# Designing a minibinder for a bacterial antibiotic biosynthesis monooxygenase

The target is a bacterial antibiotic biosynthesis monooxygenase: MNVYHIWCELKEGARDSEFADAVHAYLGGLKAEGAITGYRLTRRKLGLGHPSLPEWHITIDFEDMAQMDRAFAQVSTRADPVEGLHHAVNSRVGHVFFALYRDFPDPGRVYGEERF

The starting binder is: PTKEERFQALAEELQRLIAEVEGEPELAEAVQFMRMMIRFAEAGDIDIGIQILEQSVEQHKAVIERYRRLKGQ

The two are predicted to dock like this:
């Protein structure tokens, strides 16, 4: 599994429930049509977390890089309804950090072999 | 520089990184991901797009540096 991580803070004035609704509408739609394998929206609990990590955390699961490429291509077309759903999320976000993770060990990993 | 100029400069820098390593089989997924990040940044809010590209440039420079060390280059 490939996992795209998004850590973000909301813009001043953005409401937590409206942001969550926008994320579930957007990513839930992508999951329903098979564009992504899964997603999860989480928020810092009790204020517990490293201070450099933003309050909101989204994970998006992709079976492979080809699925990820197709999912990002849908957004780049700027066609509705995807454009409107993506904009509803993006317009509420201020600072973001991105990371790509994978399940480890990954398939075909050879013991002692160093690679990316 | 305007936000548009900043965005374009970052996209061009990421394209230069792609060109540096696109012939390296071990970095094929990194090349694919850099191309995806440019497209993803183009699709969104300009401020988010700039953040995407800034982070992608920084991250992939580090990847290429590590790759060169592992190859003894």
């Amino acid at each position: 599994m490939n996992v795209y991580h998004i850590w973000c803070e909301l813009k001043e004035g953005a409401r937590d429930s409206e942001f969550a609704d926008a994320v579930h509408a957007y990513l839930g739609g992508l999951k329903a049509e098979g564009a992504i394998t899964g997603y999860r929206l989480t928020r810092r609990k009790l204020g517990l977390g490293h201070p450099s990590l933003p309050e909101w955390h989204i994970t998006i699961d992709f079976e492979d890089m080809a699925q990820m490429d197709r999912a990002f291509a849908q957004v780049s077309t700027r066609a509705d309804p995807v454009e409107g759903l993506h904009h509803a999320v993006n317009s509420r976000v201020g600072h973001v950090f991105f990371a790509l993770y994978r399940d480890f060990p990954d398939p075909g990993r050879v013991y002692g072999e160093e690679r990316f | 520089p305007t936000k548009e100029e900043r965005f374009q400069a970052l996209a061009e820098e990421l394209q230069r990184l792609i060109a540096e390593v696109e012939g390296e089989p071990e970095l094929a997924e990194a090349v694919q991901f850099m191309r995806m990040m440019i497209r993803f940044a183009e699709a969104g809010d300009i401020d988010i797009g700039i953040q995407i590209l800034e982070q992608s440039v920084e991250q992939h420079k580090a990847v290429i540096e590590r790759y060169r060390r592992l190859k003894g280059q």

Nothing here has been tested in the lab; every structure and every effect on binding is a computed prediction.

1. The first design makes the substitution G44S, at a loop glycine that only brushes the target's R78, H86 and N90. Is predicted binding tighter, looser or the same? Tighter, and this becomes the current lead. Serine makes equally little contact, but the binder's D45 gains hydrogen bonds to target H87 and N90, and its I48 settles against N90. The benefit may come from repositioning the loop.

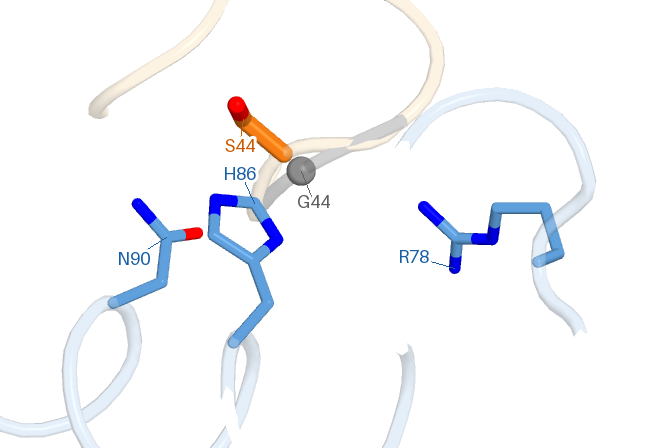
G44S near target R78, H86 and N90, with the old side chain in gray, the new one in orange and target residues in blue. These views use one predicted model apiece and draw its polar contacts as dashes; the text counts only contacts that most of the models share.

2. M36I replaces a methionine in the binder's second helix that rests on target M68, D69 and F72. Is this variant predicted to be the better binder? No, it is comparable, so the current lead stays. Isoleucine reaches the same residues, suggesting that either hydrophobic side chain can cover this patch.

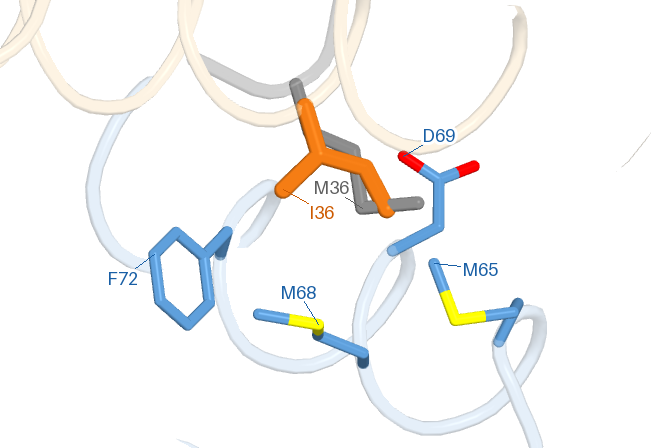
M36I beside target M65, M68, D69 and F72.

3. E42K changes a second-helix residue whose backbone hydrogen-bonds to target R78, while Q59M removes a third-helix hydrogen bond to the backbone of target F98. Would the binder hold on more firmly with both? Yes, the prediction is firmer, and both carry forward. K42 keeps the backbone bond, and M59 lies against F98, as the binder's F33 and M37 now do. Better burial of that ring may help, though neither substitution is tested alone.

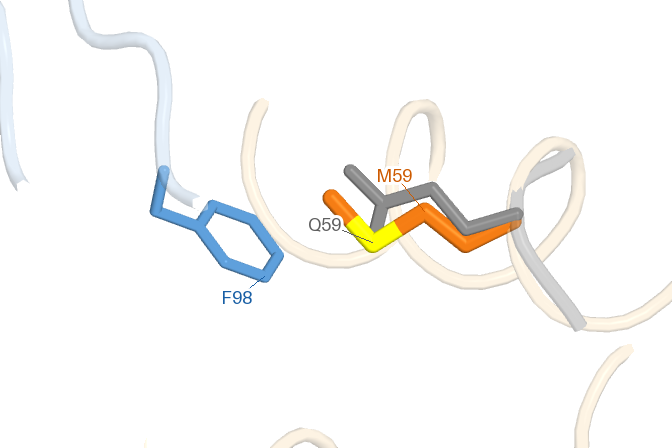
Q59M beside target F98.

4. L27S alters a loop leucine that leans on target F116, and V63A shortens a third-helix valine that grazes it. How does the pair compare with the current lead? It is predicted to underperform and is dropped. A63 now sits against F116, but S27 hardly reaches it. Losing leucine's hydrophobic cover is a plausible cause, although either change could contribute.

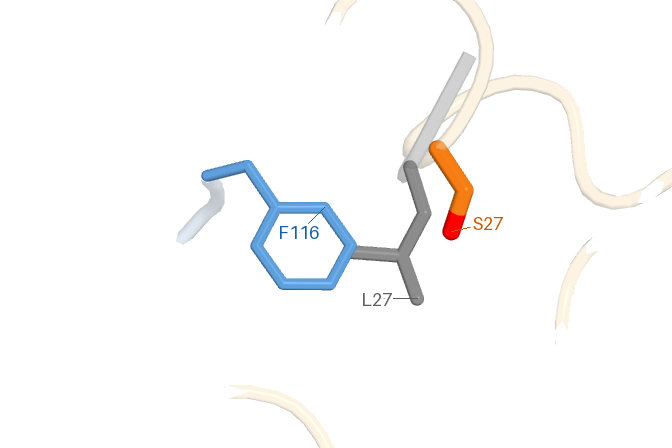
L27S beside target F116.

5. L70W enlarges a third-helix leucine that contacts target E114 and F116. Does it improve or worsen binding? It improves predicted binding and joins the current lead. Tryptophan lies against target R115 and F116, and the binder's E26 also meets F116. The broad indole ring probably covers the target's tail more effectively.

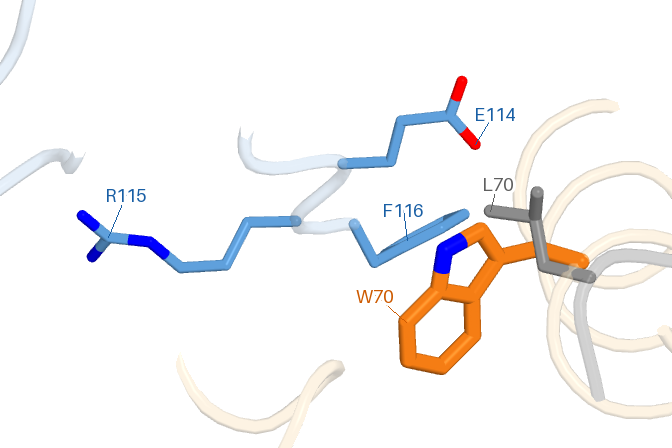
L70W with target E114, R115 and F116.

6. M37D replaces a second-helix methionine nestled among target Y4, F72 and F98. What is the verdict: tighter, looser or unchanged? Far looser in the prediction, so methionine stays. Aspartate only skims Y4, and the binder's F33 loses contact with F98. A short, charged side chain likely leaves this aromatic pocket unfilled and is costly to remove from water.

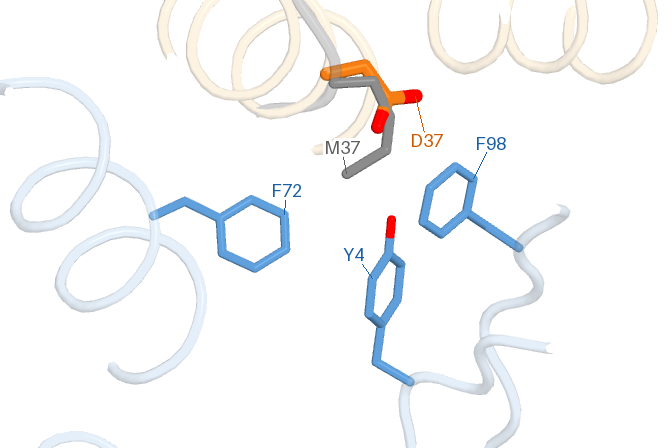
M37D among target Y4, F72 and F98.

7. F40G removes a second-helix ring that presses on target F72 and H86. Is the result expected to bind better? Yes, and it becomes the current lead. Glycine scarcely contacts F72; elsewhere, the binder's S44 gains a hydrogen bond to target N90, while its A43 and Q51 lose some packing. The ring may have crowded the interface, but the contacts do not clearly explain the gain.

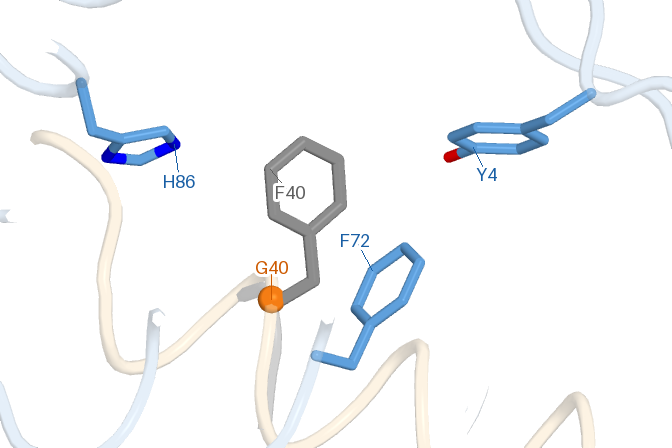
F40G with target Y4, F72 and H86.

8. E26A trims a loop residue touching target F116, and R39F replaces a second-helix arginine that forms a salt bridge with target D69 and contacts S76. Would these give a firmer grip? No, the modelled grip is far weaker, and neither is kept. A26 has no lasting contact, and F39 retains only S76. The broken salt bridge is a likely cost, though the two effects cannot be separated.

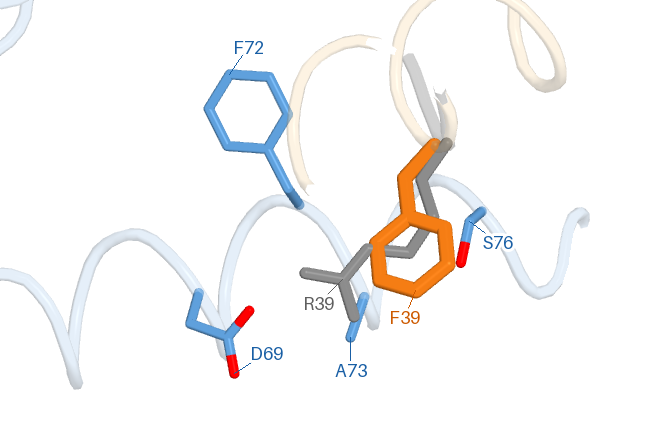
R39F with target D69, F72, A73 and S76.

9. F33W and M36E both alter the second helix, where the phenylalanine meets target Y4, M68, F98 and L100, and the methionine meets M68, D69 and F72. How does this design measure up? It is predicted to fall far behind, so the current lead stands. W33 trades target M68 for A99. E36 hydrogen-bonds to the backbone of D69 but brings two negative charges together. Repulsion, the larger ring or both may be responsible.

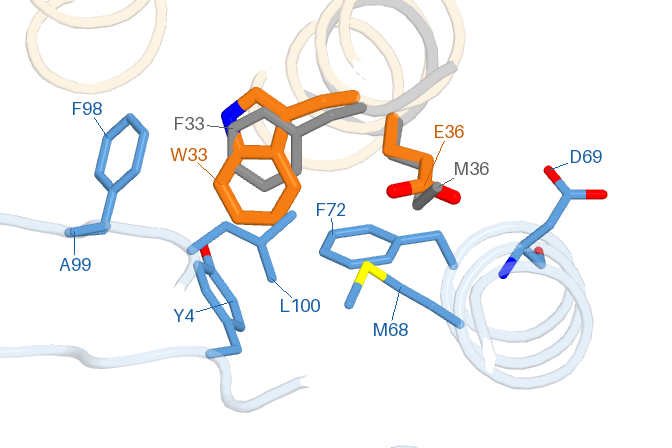
F33W and M36E with target Y4, M68, D69, F72, F98, A99 and L100.

10. S56F puts a ring in place of a third-helix serine that lightly touches target F98. Does that help or hurt? It hurts predicted binding greatly and is discarded. F56 does pack against F98, but the binder's F33 loses that contact, and its S44 and I48 lose interactions with target N90 and G94, respectively. The added bulk seems to displace existing packing.

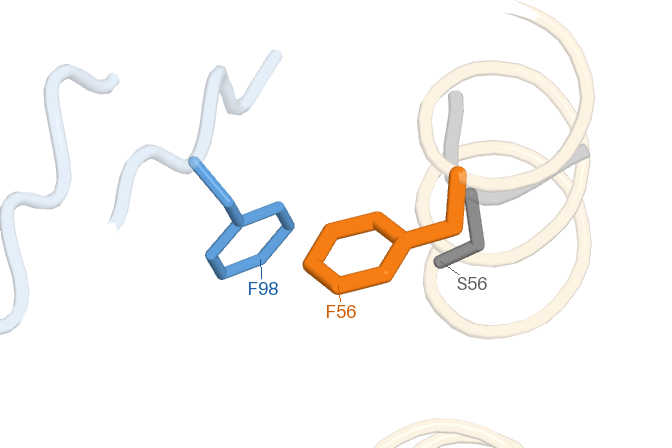
S56F beside target F98.

11. A43Q lengthens a second-helix alanine at the edge of target V75, R78 and H86. Q55D replaces a third-helix glutamine that hydrogen-bonds to the backbone of target V96 and lies along F97 and F98. Tighter, looser or the same? Computed binding is far looser, and both are dropped. Q43 contacts target V75 and S76, while D55 keeps only F98. Aspartate's side chain is shorter and cannot donate a hydrogen bond, which may account for part of the loss.

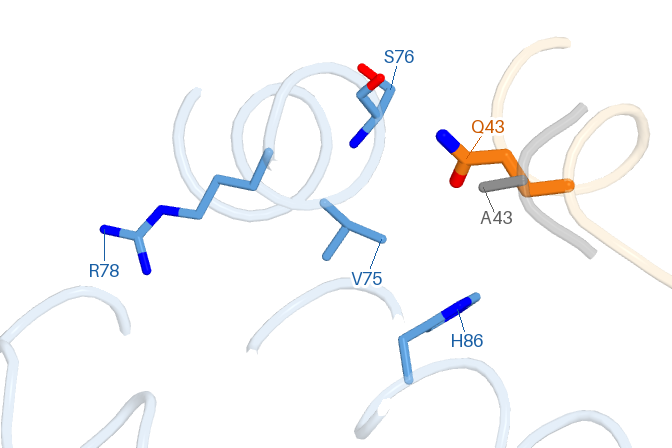
A43Q with target V75, S76, R78 and H86.

12. Q32I changes a second-helix glutamine resting on target M65, and F33Y adds a hydroxyl to the ring contacting target Y4, M68, F98 and L100. Is this predicted to be a better binder? No, a far worse one, so neither stays. I32 adds contact with target D69, but Y33 loses F98. Both designs that enlarge binder position 33 fare badly, hinting at a snug pocket, though each carries a second substitution.

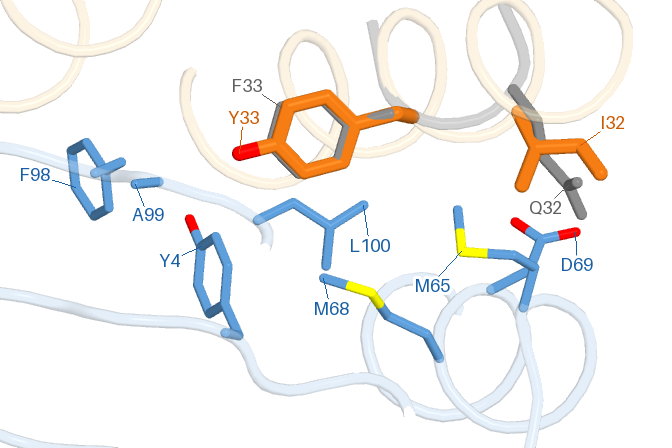
F33Y and Q32I with target Y4, M65, M68, D69, F98, A99 and L100.

13. I48T and Q55M sit in the third helix, where the isoleucine touches target V93 and G94, and the glutamine bonds to the V96 backbone and touches F97 and F98. Would the binder hold more firmly with them? No, it is expected to hold far less firmly, and the current lead remains. T48 makes no stable contact, while M55 lies along V96, F97 and F98 without the hydrogen bond. Both changes plausibly loosen the attachment to this strand.

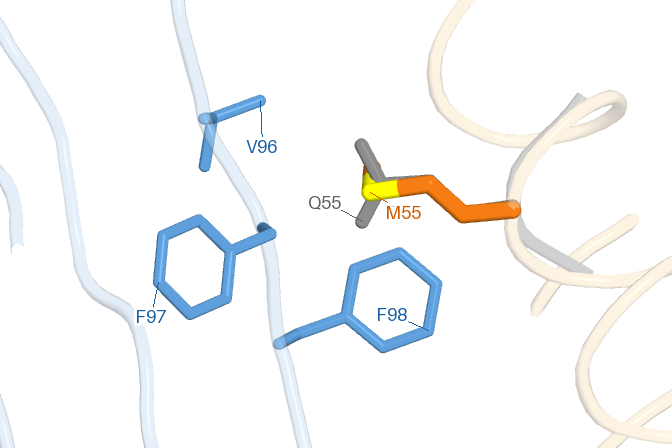
Q55M along target V96, F97 and F98.

14. V57I changes a third-helix valine with no consistent target contact, and M59Q reverts the methionine lying against target F98. How do they fare against the current lead? They are predicted to do worse and are set aside. I57 still makes no regular contact, and Q59 regains its bond to the F98 backbone. Together with design 3, this suggests that hydrophobic packing is worth more here than the hydrogen bond.

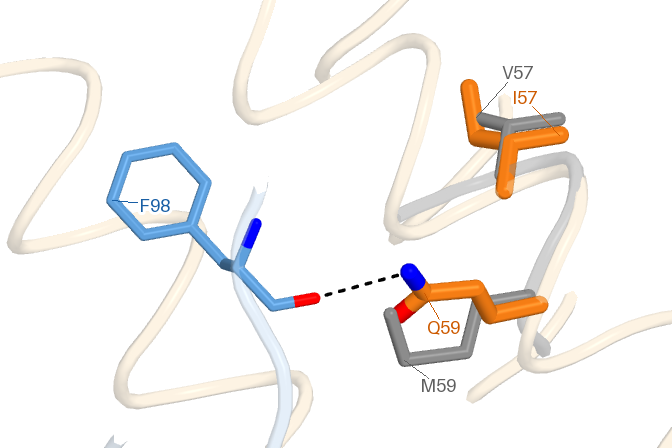
M59Q and V57I, shown with target F98.

15. E26F replaces the loop glutamate against target F116, and Q32E puts a charge on the second-helix position touching target M65. Does binding improve or worsen? Neither; the prediction looks neutral, and the current lead is unchanged. F26 reaches target R115 and F116, but the binder's L27 loses F116, and E32 only grazes M65. Gains and losses may cancel.

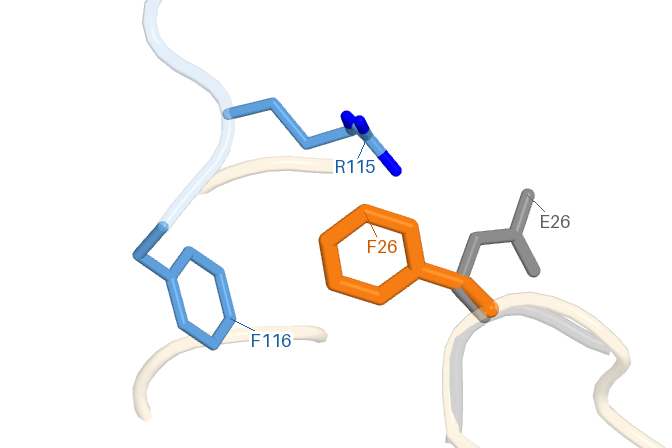
E26F beside target R115 and F116.

16. M36Q puts a polar side chain where the second-helix methionine covers target M68, D69 and F72. Is the verdict tighter, looser or the same? Looser, by prediction, so methionine stays. The binder's Q36 and Q32 both hydrogen-bond to D69, but Q36 misses M68 and the binder's R39 loses its salt bridge. The new bonds apparently fail to repay those losses.

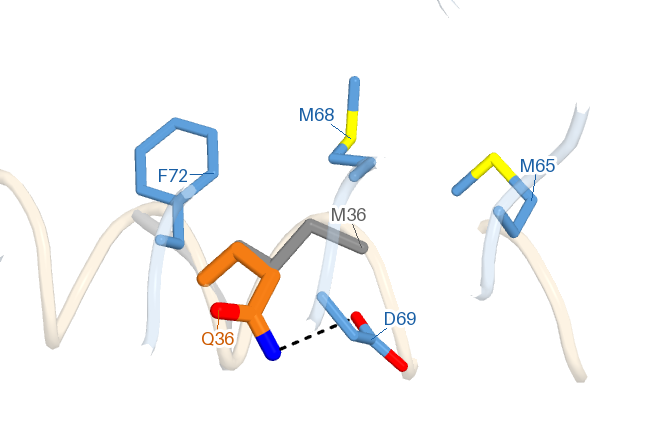
M36Q beside target M65, M68, D69 and F72.

The best overall is design 7, which carries G44S, E42K, Q59M, L70W and F40G. It is predicted to bind far better than the starting binder, with a confidently modelled interface.

Its sequence is: PTKEERFQALAEELQRLIAEVEGEPELAEAVQFMRMMIRGAKASDIDIGIQILEQSVEMHKAVIERYRRWKGQ

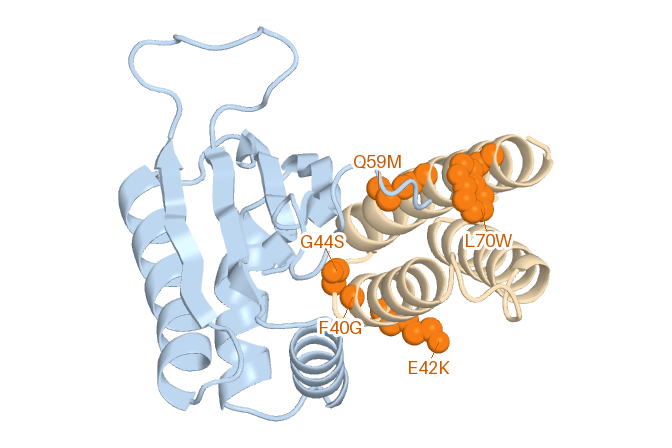
The final complex, with the target in pale blue, the binder in pale orange and side chains that differ from the start as orange spheres.

For this target, the predictions favor a closely fitted hydrophobic center. The binder's F33 and M37 meet target Y4 and F98, its I52 and M59 add cover on F98, and position 36 takes methionine or isoleucine against target M68 and F72. At the target's tail, they favor tryptophan at binder position 70, with L27, V63 and Y67 also gathered around target F116.

Around that center, the favored design pairs binder R39 with target D69, and binder S44 and D45 with target N90. Its glutamines at 51 and 55 hydrogen-bond to the target's strand backbone beside a hydrophobic I48, and glycine does better than phenylalanine at 40.

The predictions argue against aspartate at binder position 37, polar side chains at 36 and a bulky ring at 56. With less certainty, since these changes come in pairs, they also discourage enlarging F33 or giving up L27, R39, I48 or Q55.